# Nanobody design against a Terrilactibacillus CheW-like domain-containing protein

Target, a CheW-like domain-containing protein from Terrilactibacillus: MDTMQHANNDTLSDSTYIFFDVGEHRLGLWLQYVQEIIQPILCFSVPDTHDHLKGFIRLRDQVIPLIDLPKLIQVESNPHDPEDQKYIICKIDRQTIAFDIHQIHDFVELKMDHIEKSSSNPICPSSIASTEYRMDDQSIPLLNPDQILRLVKELNRQVRQRYVMGEKGVKPRT

Starting nanobody, numbered sequentially along the chain: QVQLVESGGGLVQAEGSLRLSCLVSGDVHQLLLMGWYRQAPGKQREFVARIIWDDSTKYADSVRGRFTISKDNSKKTLYLQMGSLQPEDTAVYYCRLVQLGDYWGQGTQVTVSS

All structures and binding effects described here are computed, and none has been measured in a laboratory.

## CDR1 and CDR2

Trial 1 makes the edit L32D in the binder's CDR1, where the leucine rests against target V34, E36 and I37. Predicted binding is much weaker than for the parent, here the starting design. The variant has no reliable pose, probably because a carboxylate suits neither the hydrophobic V34 and I37 nor the acidic E36.

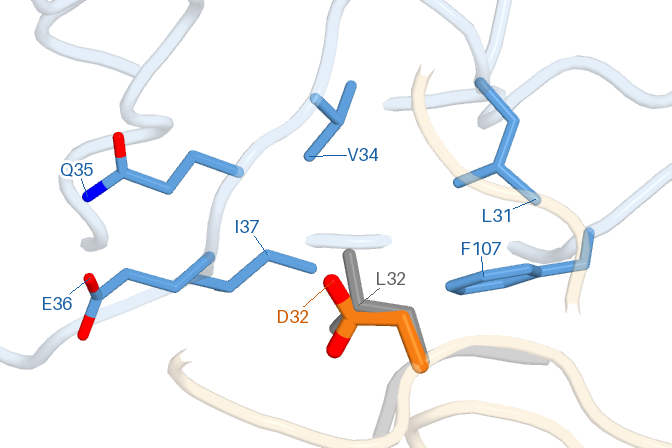
L32D laid onto the parent's pose near target V34, E36 and I37, with the old side chain gray, the new one orange and target residues blue. These views use one predicted model apiece and draw its polar contacts as dashes; the discussion ignores those that don't recur across predictions.

Trial 2 combines L33Q/W53Y. Binder L33 touches target T16 and L31, while W53 in CDR2 meets target I37, K86, I104 and F107. The pair comes out ahead in the prediction and becomes the parent. Q33 contacts target L31 and F107, and Y53 keeps the tryptophan's hydrophobic partners but lets go of K86. A smaller ring may fit more easily, though either edit could account for the gain.

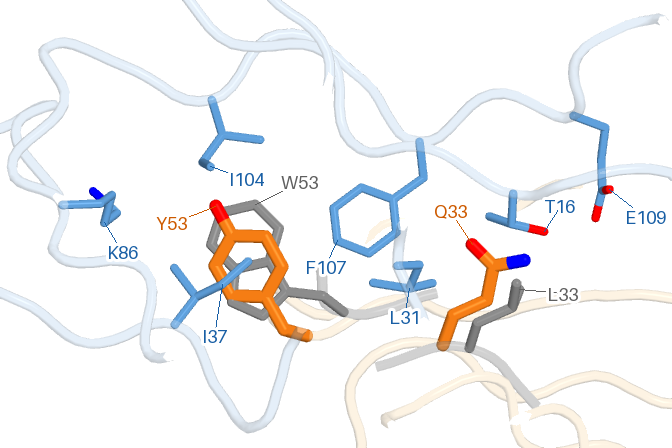
L33Q/W53Y among target L31, I37, I104 and F107.

Trial 3, Q30H, replaces a CDR1 glutamine that lies along target E36 and hydrogen-bonds to the backbone of I37. The edit is predicted to be very harmful. Histidine only grazes I37, and a new hydrogen bond from binder H29 to target R60 does not compensate. The ring probably cannot match the reach of glutamine's amide.

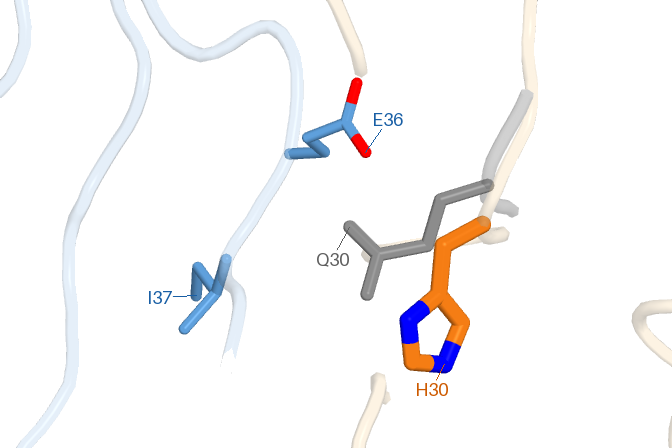
Q30H beside target E36 and I37.

Trial 4 changes two CDR2 residues, I52E/Y53I. I52 leans on target F107, and Y53 on I37, I104 and F107. This variant is far inferior by the score, and its placement is uncertain. A charge beside F107 and the loss of the ring at 53 are both plausible causes.

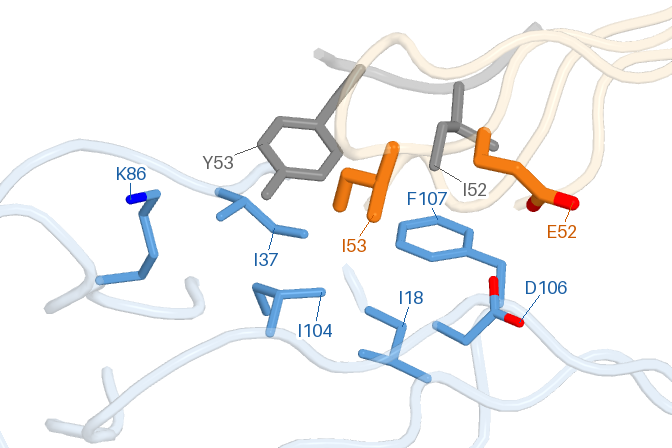
I52E/Y53I laid onto the parent's pose near target I37, I104 and F107.

Trial 5, L32R/Y53F, alters the leucine at target V34, E36 and I37 and the tyrosine at I37, I104 and F107. It falls far behind in the prediction, with no dependable pose. Arginine may be too long and polar for leucine's place, and the effect of removing the tyrosine hydroxyl cannot be separated from it.

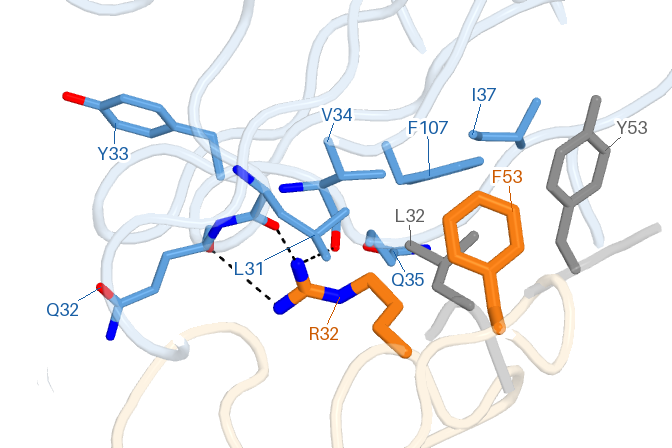
L32R/Y53F with target V34, I37 and F107.

Trial 6 is I52T, at the isoleucine touching target F107. Predicted binding is stronger, and this design becomes the parent. Threonine keeps the F107 contact. Binder L32 gains target L31 and F107 while leaving E36, and Y53 loses I104. The smaller side chain may let L32 settle into more hydrophobic surroundings.

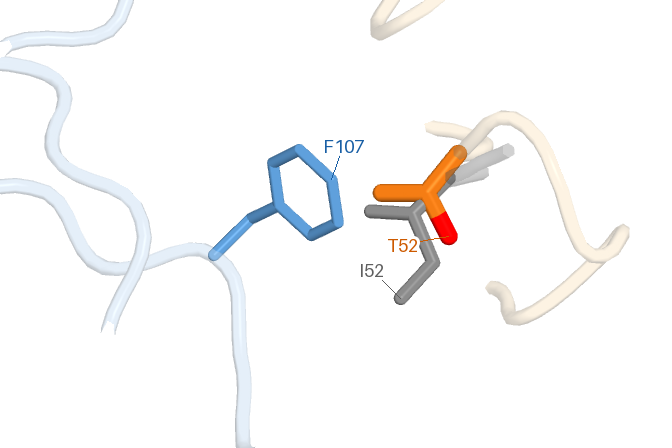
I52T beside target F107.

Trial 7 tests L32I/Y53E. Binder L32 now sits among target L31, V34, I37 and F107, and Y53 shares the last two. The edits are predicted to be very harmful together, and no trustworthy pose emerges. Glutamate is a poor chemical match for these neighbours, and isoleucine's earlier branching may also spoil the fit.

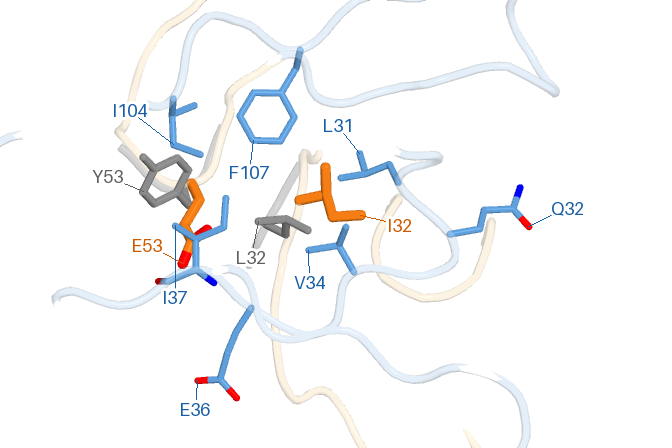
L32I/Y53E laid onto the parent's pose near target L31, V34, I37 and F107.

## CDR3 and the contacts with target D106 and E109

Trial 8 makes T52W/R96Y/L100M. T52 touches target F107, and R96 in CDR3 forms a salt bridge with target E109. L100 lies against target Y33, V34, Q35 and K91, with a backbone hydrogen bond to V34. Predicted binding is much weaker, and the pose is unresolved. Crowding at 52, the missing charge at 96 or the changed shape at 100 could each contribute.

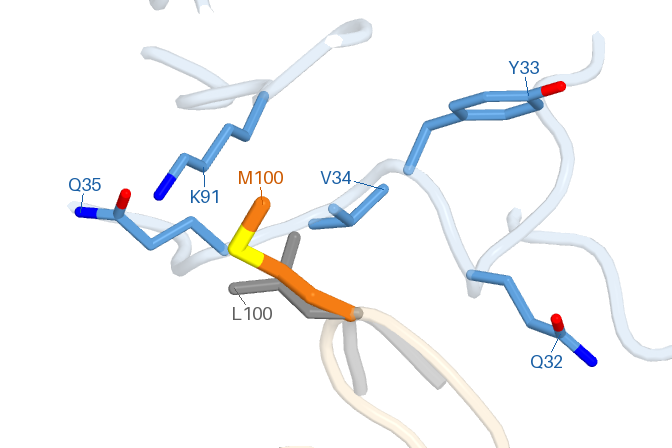
L100M laid onto the parent's pose near target Y33, V34, Q35 and K91.

Trial 9 is T52M/K58F/G101A. Besides T52 at target F107, it changes K58, which pairs with target D106, and G101, which brushes target Q32. The variant is far inferior by the score. M52 and A101 keep those contacts, but F58 finds no lasting partner. The binder shifts: its R50 also loses D106, and its L32 and Q33 leave F107. Removing the lysine's charge is one likely cause, and extra bulk at 52 is another.

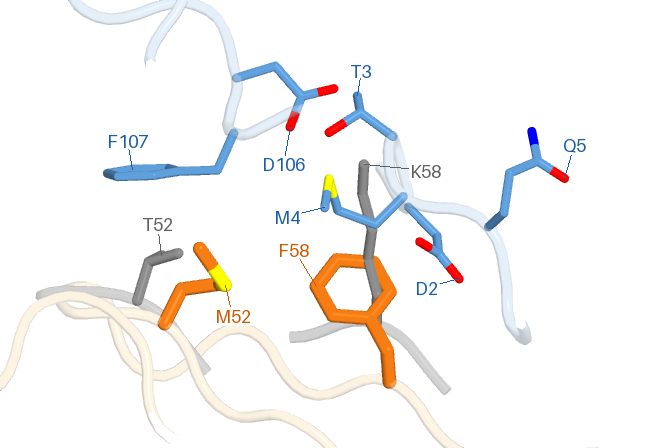
T52M/K58F with target D106 and F107.

Trial 10, L100H, changes only the leucine spanning target Y33, V34, Q35 and K91. It comes out behind in the prediction. Histidine retains the V34 backbone bond and the K91 contact but loses the remaining packing. Binder Q99 gains contact with target Q35, while the salt bridges of binder K58 and R96 disappear. A flat, polar ring seems to fill this site less well than leucine.

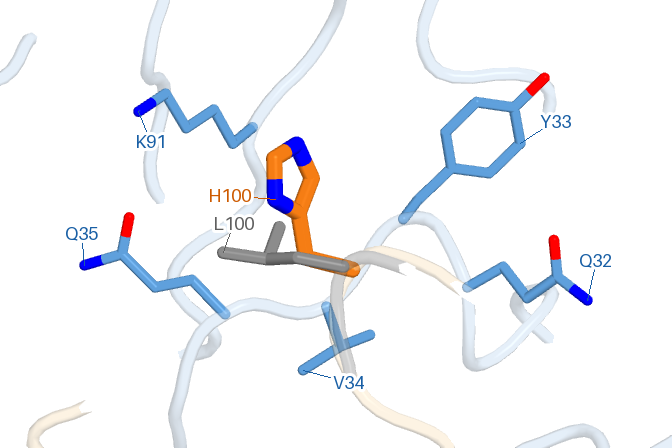
L100H near target V34, Q35 and K91.

## Loop contacts with target Q32 to I37 and nearby polar residues

Trial 11, Q30S, shortens the glutamine that touches target E36 and bonds to the I37 backbone. Predicted binding is weaker. Serine makes only faint contact with E36, although binder G101 gains a backbone bond to target Q32. As with histidine, the I37 hydrogen bond is lost, which suggests that glutamine's length and amide both matter.

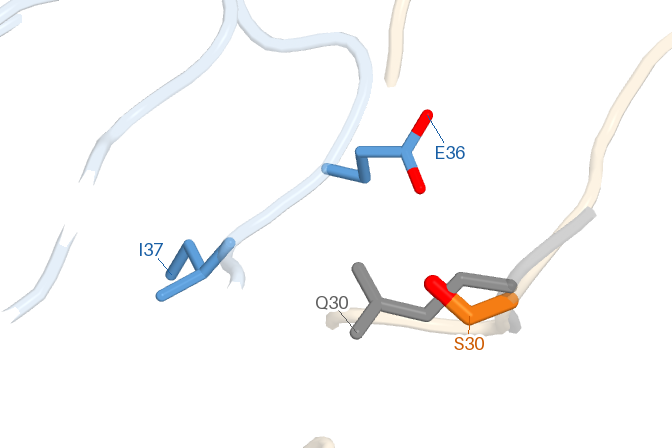
Q30S beside target E36 and I37.

Trial 12 pairs R50G/G101S. R50 in CDR2 has a salt bridge to target D106, and G101 skims target Q32. The prediction puts this variant far behind the parent. S101 stays marginal and G50 has no stable contact. The pose moves, separating binder K58 from D106 and binder L32 from target L31 and F107. The arginine probably helps hold the orientation, though its removal is not tested alone.

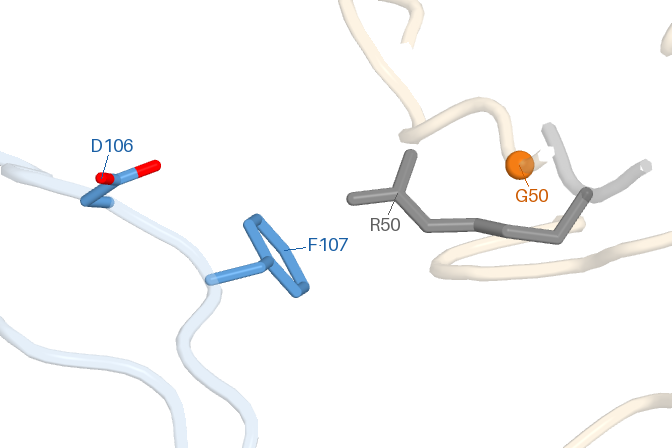
R50G near target D106 and F107.

Trial 13, L100F, returns to the leucine at target Y33, V34, Q35 and K91. It is predicted to be very harmful. Phenylalanine contacts V34 and Q35 and forms backbone bonds with target Q32 and V34. However, the binder is displaced, so its L32 loses target L31 and F107 and its R50 loses D106. Hydrophobicity alone appears insufficient here, since both rings do worse than leucine.

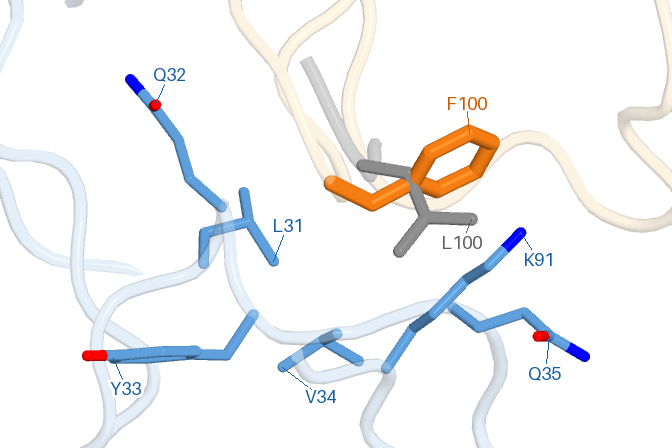
L100F with target Q32, V34 and Q35.

Trial 14 makes R96Y/D102N in CDR3, where R96 pairs with target E109 and D102 lightly touches target Q32. Predicted binding is much weaker. Y96 only grazes target L12, while N102 hydrogen-bonds to target S13. Despite some new contacts elsewhere, binder L32 loses target L31 and F107, and binder K58 loses D106. The missing salt bridge at 96 is the likeliest explanation.

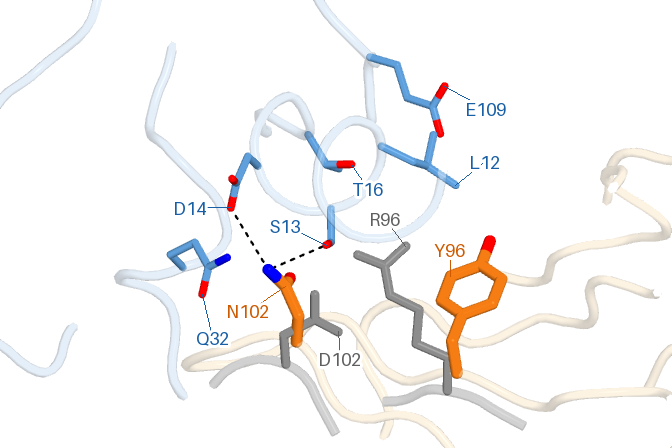
R96Y/D102N near target L12, S13 and E109.

Trial 15 combines Q33Y/G101H/D102N. Binder Q33 contacts target L31 and F107, and both G101 and D102 brush target Q32. The variant is superior by the score, and all three edits are kept. Binder Y33 holds L31 and F107, adds target T16 and hydrogen-bonds to E109, while binder R96 gains a hydrogen bond to T16. H101 and N102 remain peripheral, though N102 removes a negative charge near target D14. The contacts point to the tyrosine, but no variant isolates it.

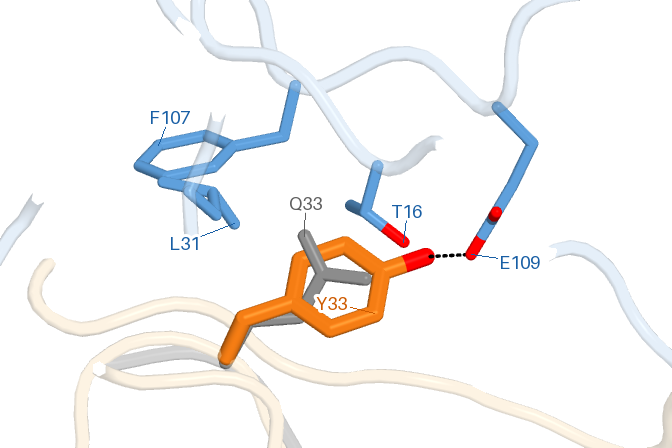
Q33Y among target T16, L31, F107 and E109.

## The whole interface

The best design is that of trial 15, carrying L33Y/I52T/W53Y/G101H/D102N relative to the start. Its predicted binding is much stronger than the starting design's, and its interface is modelled with confidence.

Final sequence: QVQLVESGGGLVQAEGSLRLSCLVSGDVHQLLYMGWYRQAPGKQREFVARITYDDSTKYADSVRGRFTISKDNSKKTLYLQMGSLQPEDTAVYYCRLVQLHNYWGQGTQVTVSS

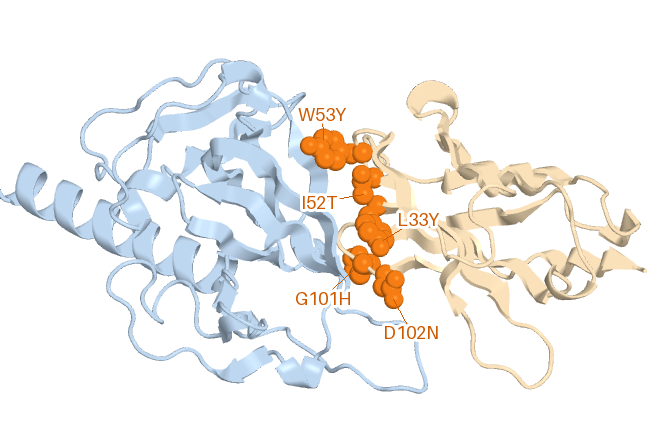
The final complex, with the target pale blue, the binder pale orange and side chains that differ from the start as orange spheres.

The predictions favor covering the target's hydrophobic L31, V34, I37 and F107 with leucine at binder position 32, tyrosines at 33 and 53, and a small threonine at 52. Along target V34 to I37, they favor binder Q30, whose amide reaches the backbone, and L100, which combines a backbone bond with aliphatic packing. The target's acids call for positive partners: binder R50 and K58 at D106, and R96 at E109. Binder positions 101 and 102 make little contact and accept histidine and asparagine.

The predictions disfavor aspartate at binder position 32, rings at 100, and histidine or serine at 30. With less certainty, because these edits come in combinations, they also argue against other replacements at 32, bulk or charge at 52, non-aromatic residues at 53, and removing the positive charge at 50, 58 or 96.